A two-helix minibinder for a mouse kringle domain

On the kringle domain of mouse hepatocyte growth factor-like protein, the surface this binder covers is a patch of aromatic side chains on short strands, ringed by loops rich in charged and polar residues. The binder has 67 residues and lays two helices across it.

Target sequence: CYHGSGEQYRGSVSKTRKGVQCQHWSSETPHKPQFTPTSAPQAGLEANFCRNPDGDSHGPWCYTLDPDILFDYCALQRC

Starting binder: MSEETREEAEIIEALIRKVERYLRIYERMLRRAPAGSPEARELRAYIRFLRRQLRKLRRELEEVEAS

Here is the predicted structure of the unmutated complex.
């Protein structure tokens, strides 16, 4: 689970709520990320783990490996 | 509407708002980009993609609300 909006979440969940695998934050395919380990070094954008670099109120999210789905919220619940 | 359906609609609405925010940012970036530049072409392509995502999400929301 994550606290608040999950801005401090640093777990290893890497799948969306629909079961789609997350894209690595450092990858530019299939989607070119606006948040990368370089552009947001304090956001914990590690591997393809779900994170909340933009303060989204609905929790950790990721870019997805499905080229037709840009991003989605992750299979995580608020504590 | 069931609790699961209500939760799904809320999530889709949040995704729509997220795409709309990104679209506004990229539209502003396009207005500042040099006309005819590679940057402007890439921004226009990405804006078209964001608009397709928005259309898809709006359709999904309609289907959830109709069920």
């Amino acid at each position: 689970c994550y606290h608040g909006s999950g801005e401090q979440y640093r777990g290893s969940v890497s799948k969306t709520r629909k079961g789609v695998q997350c894209q690595h934050w450092s990858s530019e395919t299939p989607h070119k990320p606006q948040f990368t380990p370089t552009s947001a070094p304090q956001a914990g954008l590690e591997a393809n783990f779900c994170r909340n670099p933009d303060g989204d109120s609905h929790g950790p999210w990721c870019y997805t490996l499905d080229p037709d789905i840009l991003f989605d919220y992750c299979a995580l619940q608020r504590c | 509407m069931s609790e699961e359906t209500r939760e799904e609609a809320e999530i889709i609405e949040a995704l729509i708002r997220k795409v709309e925010r990104y679209l506004r940012i990229y539209e502003r970036m396009l207005r500042r980009a040099p006309a005819g530049s590679p940057e402007a072409r890439e921004l226009r392509a990405y804006i078209r993609f964001l608009r397709r995502q928005l259309r898809k999400l709006r359709r999904e929301l309609e289907e959830v609300e109709a069920s």

At the outset, helix 1 sets the binder's Lys18 against the target's Trp61 and Phe71, where it forms salt bridges with Asp54 and Asp56. Helix 2 follows the target loop around Asp68 and Leu70. Each mutant is compared with the baseline, the best design so far, and every substitution is in the binder. All structures and binding outcomes here are computational predictions, and none has been measured.

1. With p.Ile25Met, on helix 1, computed binding stays about level. Isoleucine has no steady partner, whereas the longer methionine reaches the target's Gln34. Touching this polar loop residue seems to be worth little, and the baseline stays.

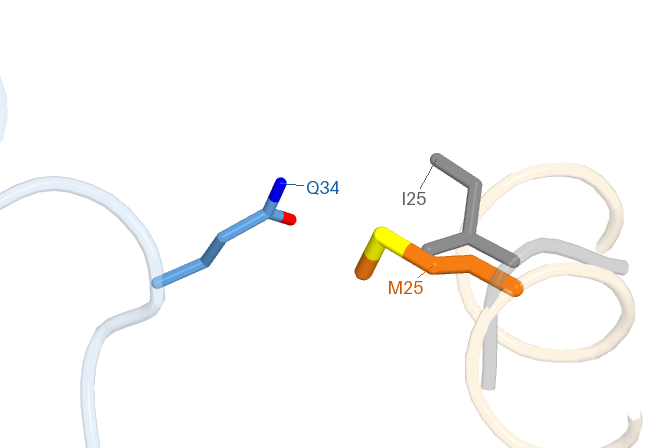
Position 25 in p.Ile25Met, with the old side chain in gray, the new one in orange and the target's Gln34 in blue. Here and below, any dashes link polar atoms that lie close in one sampled model; the text counts only contacts that most of the models share.

2. The p.Ala14Thr mutant comes out behind in the prediction. Threonine keeps alanine's contacts from helix 1 to the target's His58 and Tyr73 and adds a hydrogen bond to His58, but the binder's Phe49 and Gln53 lose contacts. A branched side chain may be too bulky here, shifting the whole binder.

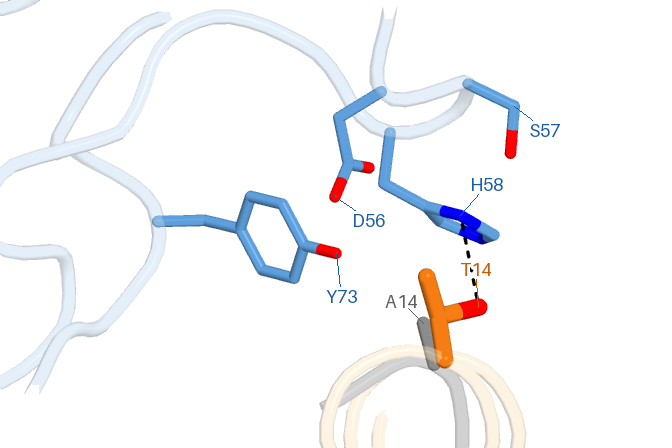
The p.Ala14Thr substitution beside the target's Asp56, Ser57, His58 and Tyr73.

3. Pairing p.Leu50Met with p.Gln53Met on helix 2 sends computed binding down. Both methionines lie against the target's Leu70, but Met53 cannot make glutamine's hydrogen bonds to the backbone of target residues Asp68 and Leu70. That loss is a plausible cause, though the substitutions are not tested separately.

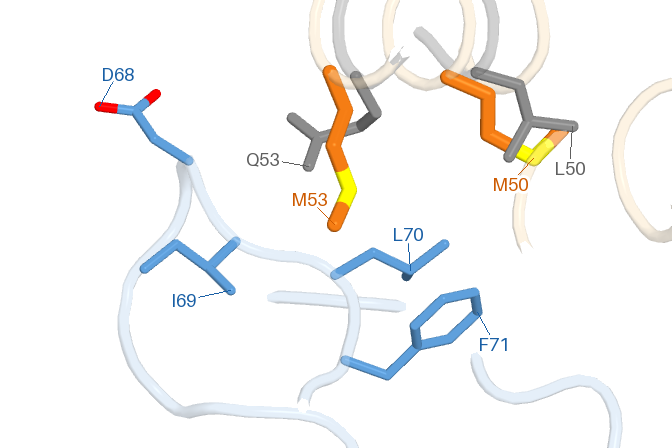
Substitutions p.Leu50Met and p.Gln53Met along target residues Asp68 to Phe71.

4. The mutant carrying p.Glu10Leu and p.Tyr46Val falls behind in the prediction. Glu10 on helix 1 only grazes the target's His58, as Tyr46 on helix 2 does its Leu70, and neither replacement holds a steady contact. Such faint losses do not readily explain the drop.

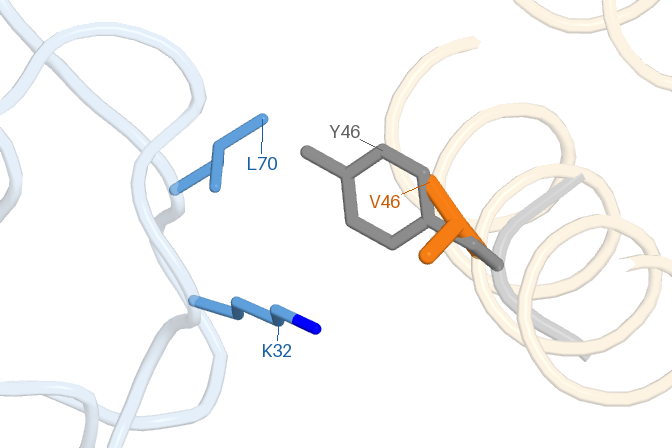
The p.Tyr46Val site with the target's Lys32 and Leu70.

5. Together, p.Glu10Tyr and p.Phe49Asn leave computed binding about where it was. Tyr10 rests on the target's His58 and hydrogen-bonds to it. On helix 2, Asn49 trades phenylalanine's packing against the target's His31 and Leu70 for a hydrogen bond to His31. Gains and losses may cancel, and neither substitution is kept.

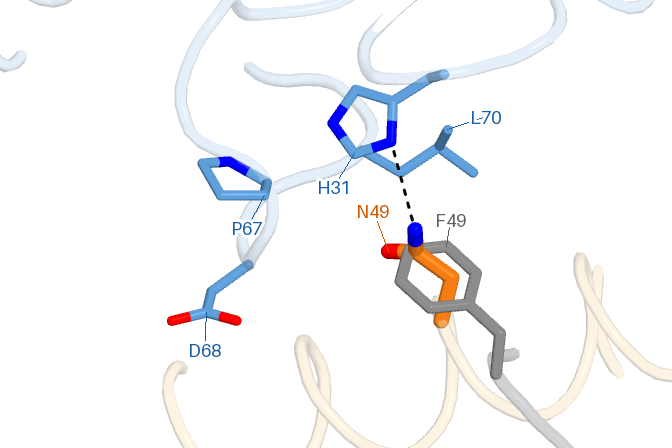
A view of p.Phe49Asn among target residues His31, Pro67, Asp68 and Leu70.

6. The prediction scarcely moves for p.Tyr46Phe. With or without its hydroxyl, the ring just brushes the target's Leu70, suggesting that the hydroxyl contributes little in this design. The starting sequence remains the baseline.

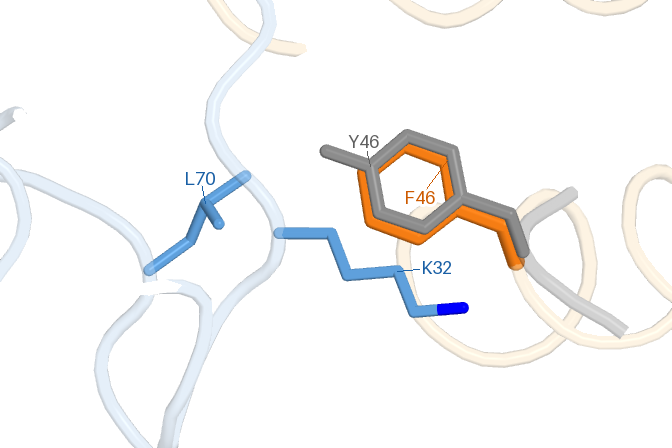
The target's Lys32 and Leu70 near p.Tyr46Phe.

7. With p.Ile11Thr, the binder comes out slightly ahead in the prediction. This helix 1 residue still touches the target's Arg17 and Tyr73, and now also meets His58 and hydrogen-bonds to it. A small polar side chain probably suits this partly polar spot. The mutant becomes the baseline.

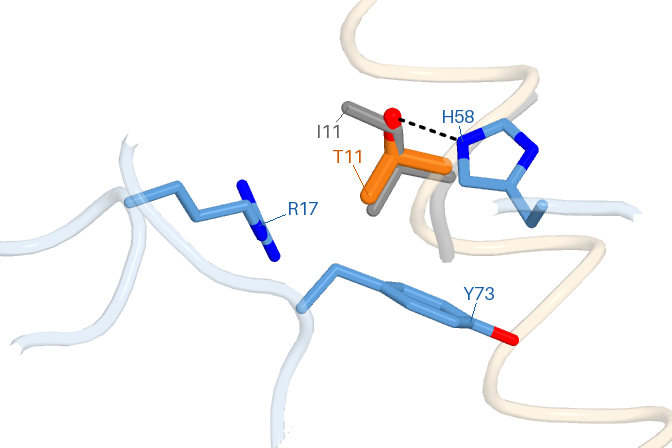
The p.Ile11Thr substitution with the target's Arg17, His58 and Tyr73.

8. Combining p.Lys18Leu and p.Tyr26Leu drives computed binding sharply down. Leu18 still touches the target's Phe71 but gives up Trp61 and the salt bridges to Asp54 and Asp56. Position 26, further along helix 1, only skims the target's Gln34 either way, so the missing lysine is the likelier cause.

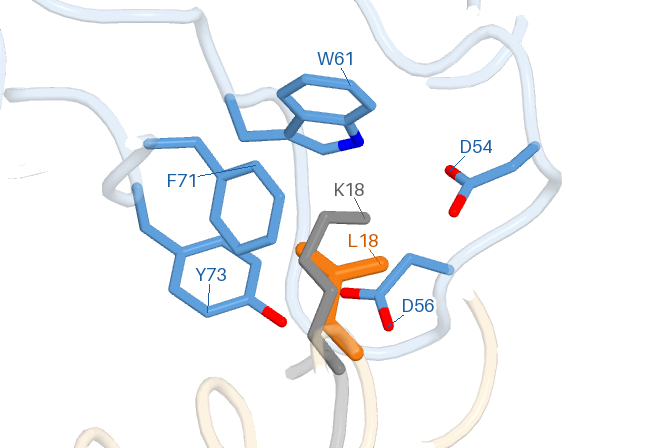
Target residues Asp54, Asp56, Trp61, Phe71 and Tyr73 around p.Lys18Leu.

9. The p.Lys18Met and p.Ile25Leu mutant comes out behind in the prediction. Methionine fits against the target's Trp61, Phe71 and Tyr73, but offers the aspartates no charge. Leu25, like isoleucine, hardly reaches the target's Gln34. Hydrophobic contact apparently replaces only part of what lysine supplies.

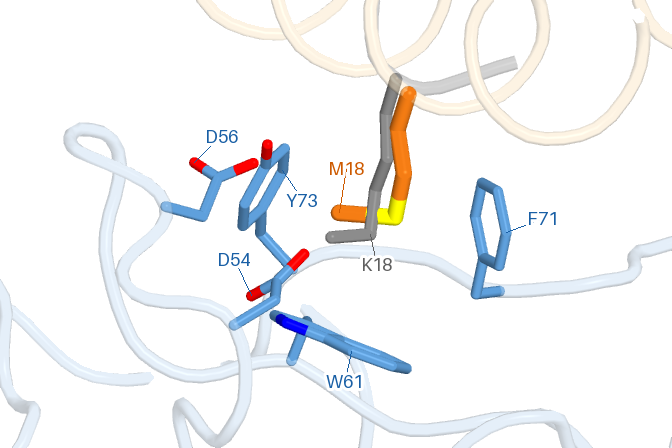
A close-up of p.Lys18Met with the target's Asp54, Asp56, Trp61, Phe71 and Tyr73.

10. When p.Val19Trp accompanies p.Tyr46Asn, computed binding goes down. On helix 1, tryptophan keeps valine's contact with the target's Phe71 and extends to Leu70, while Asn46 finds no stable partner. The binder's Phe49 loses its hold on the target's His31 and Leu70, so the large ring may be displacing helix 2.

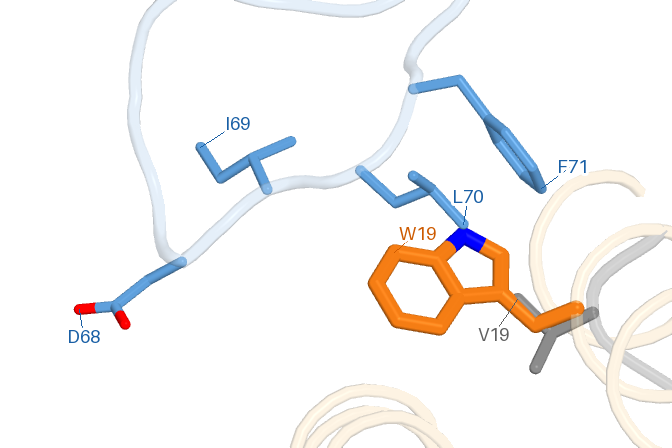
The p.Val19Trp site next to target residues Asp68 to Phe71.

11. Introducing p.Ala14Leu with p.Lys18Val puts the mutant far behind in the prediction. It cannot be placed reliably on the target, so there are no new contacts to read. Crowding at position 14 and the loss of charge at 18 would both fit earlier results.

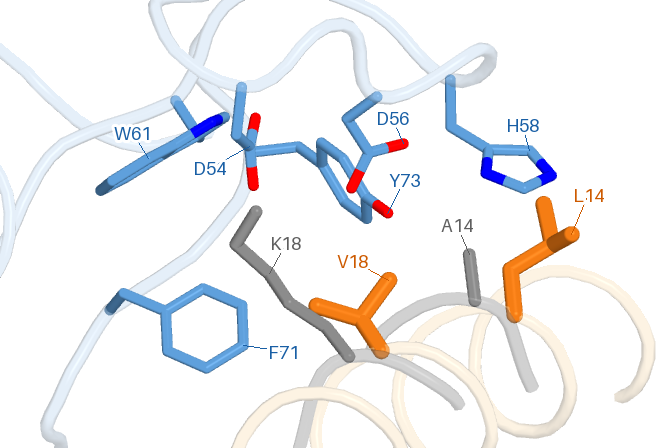
Substitutions p.Ala14Leu and p.Lys18Val with the target's Asp54, Asp56, His58, Trp61, Phe71 and Tyr73.

12. For p.Thr11Phe plus p.Tyr46Val, computed binding drops. Phenylalanine touches the target's Arg17, His58 and Tyr73 as threonine does, but lacks the hydrogen bond to His58. Val46 loses tyrosine's light touch on the target's Leu70. Either substitution could be responsible.

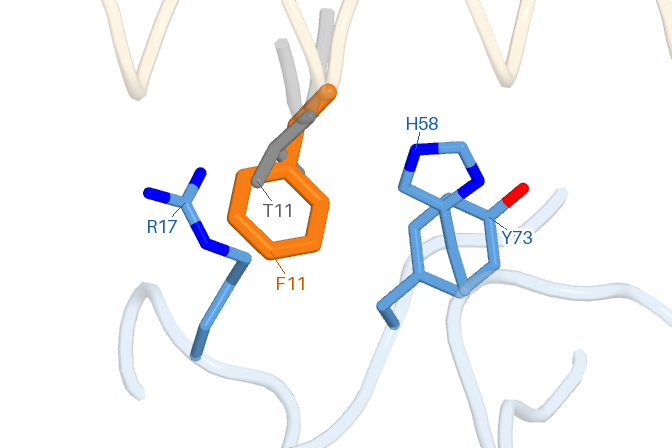
The target's Arg17, His58 and Tyr73 around p.Thr11Phe.

13. On its own, p.Glu42Asp makes no real difference to the prediction. Neither acid at this helix 2 position engages the target consistently, which probably explains why shortening it matters so little. The baseline is unchanged.

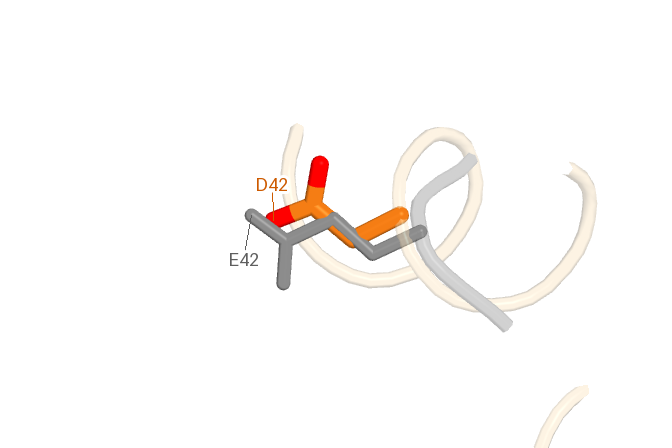
The p.Glu42Asp site, with no target residue near enough to draw.

14. With p.Leu15Trp and p.Tyr22His, both on helix 1, computed binding falls steeply. In the baseline, Leu15 nestles against the target's Phe71, Asp72 and Tyr73, while Tyr22 touches its Phe71 and hydrogen-bonds to its Tyr63. The mutant yields no trustworthy bound arrangement. Tryptophan may be too large to fit against the strand, though losing the tyrosine could also matter.

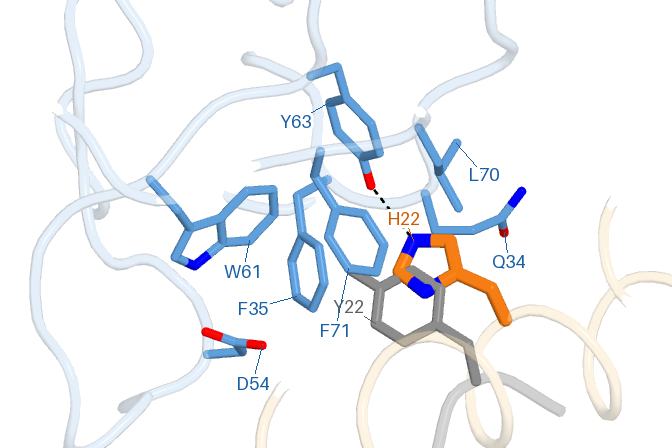
A view of p.Tyr22His with target residues including Phe35, Trp61, Tyr63 and Phe71.

15. The p.Tyr22Trp mutant roughly ties with the baseline in the prediction. Tryptophan spreads over the target's Gln34, Phe35, Trp61, Tyr63 and Phe71, and hydrogen-bonds to Asp54 in place of Tyr63. Meanwhile the binder's Thr11 parts from the target's His58, perhaps offsetting the wider contact. Tyrosine is retained.

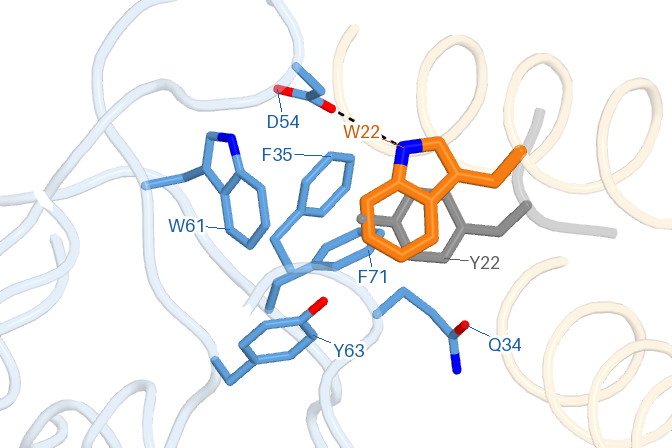
The p.Tyr22Trp substitution amid the target's Gln34, Phe35, Asp54, Trp61, Tyr63 and Phe71.

16. Joining p.Lys18Met to p.Tyr46Asp lowers computed binding. Methionine lies against the target's Asp56, Trp61, Phe71 and Tyr73 without forming salt bridges, and Asp46 makes no lasting contact. The result again points to the charge at position 18, although that position never changes alone.

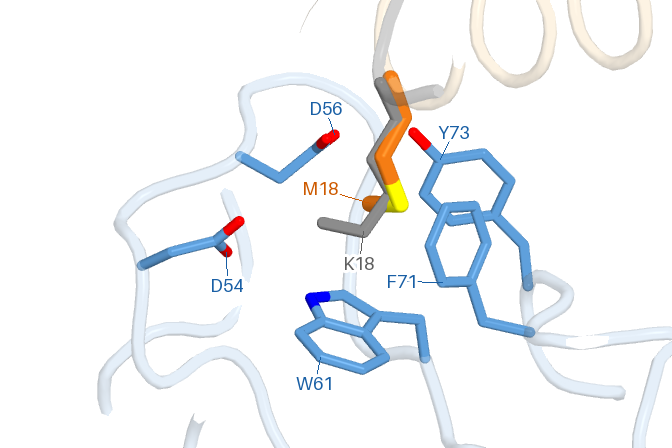
Target residues Asp54, Asp56, Trp61, Phe71 and Tyr73 beside p.Lys18Met.

17. Under p.Glu10Ala and p.Ile25Met, computed binding holds steady. Position 10 stays at the fringe of the target's His58, and Met25 again settles against its Gln34. Both positions look peripheral, and neither substitution is carried forward.

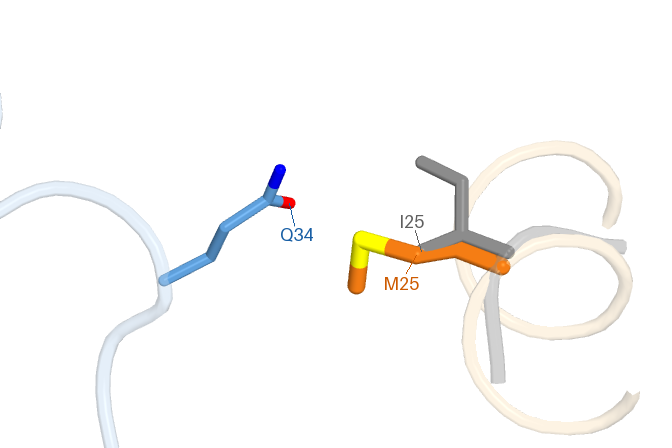
The p.Ile25Met site and the target's Gln34.

18. The mutant with p.Ile12Leu and p.Phe49Val comes out far ahead in the prediction. Position 12, on helix 1, only grazes the target's Arg17 before and after. Val49 keeps contact with the target's Leu70 and exchanges His31 for Asp68, while the binder's Glu42 gains a salt bridge to the target's Lys32 and its Tyr26 a hydrogen bond to the target's Gln34. Some other contacts lapse. The smaller valine may let helix 2 sit more snugly, but neither substitution is tested alone. Both enter the baseline.

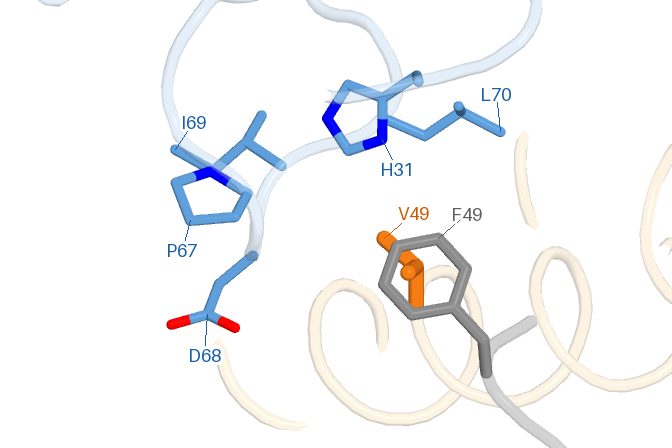
A close-up of p.Phe49Val with the target's His31 and Pro67 to Leu70.

19. With p.Glu42Asp and p.Tyr46Ala, computed binding goes up. Asp42 preserves the salt bridge to the target's Lys32. Tyr46, which in this baseline leans on the target's Lys32 and Leu70 and hydrogen-bonds to the Lys32 backbone, gives way to an alanine with no steady contact. Elsewhere, the binder's Tyr22 picks up the target's Phe35, and Val49 its Ile69. The helices may have resettled, but the contacts do not clearly explain the gain. Both substitutions are kept.

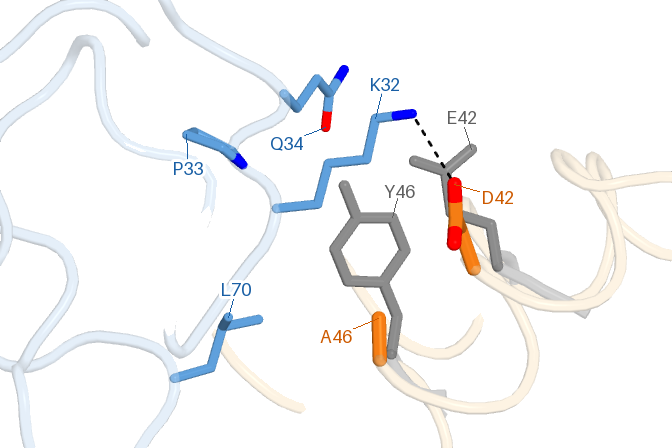
Substitutions p.Glu42Asp and p.Tyr46Ala with the target's Lys32, Pro33, Gln34 and Leu70.

That last mutant is the best design overall, far ahead of the start in predicted binding and with a confidently modelled interface. It carries p.Ile11Thr, p.Ile12Leu, p.Glu42Asp, p.Tyr46Ala and p.Phe49Val.

Final binder: MSEETREEAETLEALIRKVERYLRIYERMLRRAPAGSPEARDLRAAIRVLRRQLRKLRRELEEVEAS

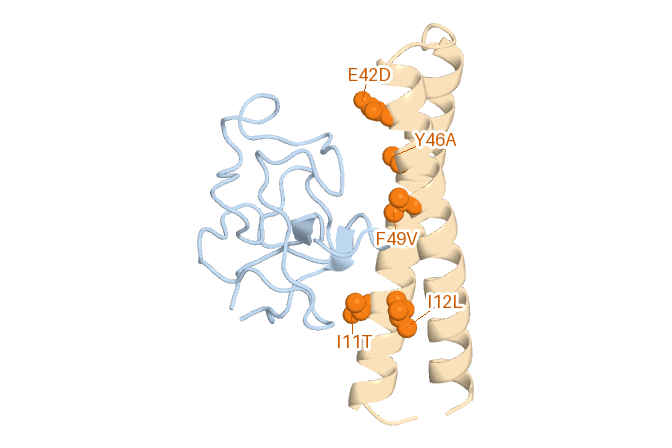
The final complex, with the target in pale blue, the binder in pale orange and the side chains that differ from the start as orange spheres.

Above all, the predictions favor a lysine at binder position 18, whose hydrocarbon stem lies on the target's Trp61 and Phe71 while its charged tip meets Asp54 and Asp56. Every mutant with a hydrophobic residue there falls behind, though each also carries another substitution. Around it, helix 1 does best with a small Ala14, medium-sized hydrophobic Leu15 and Val19 against the target's aromatic strand, and tyrosine or tryptophan at 22. Threonine at 11, able to hydrogen-bond to the target's His58, has a slight predicted edge.

On helix 2, the favored combination is an acid at 42 facing the target's Lys32, alanine at 46, a compact valine at 49, and Gln53 hydrogen-bonding to the target's backbone around Leu70. These are best read as a set, since other mutants that shrink position 46 come out behind. The predictions argue against removing the charge at 18, adding bulk at 14, 15 or 19, or trading the hydrogen bonds at 53 for hydrophobic contact, and they show little reward for extra contact at 10 or 25.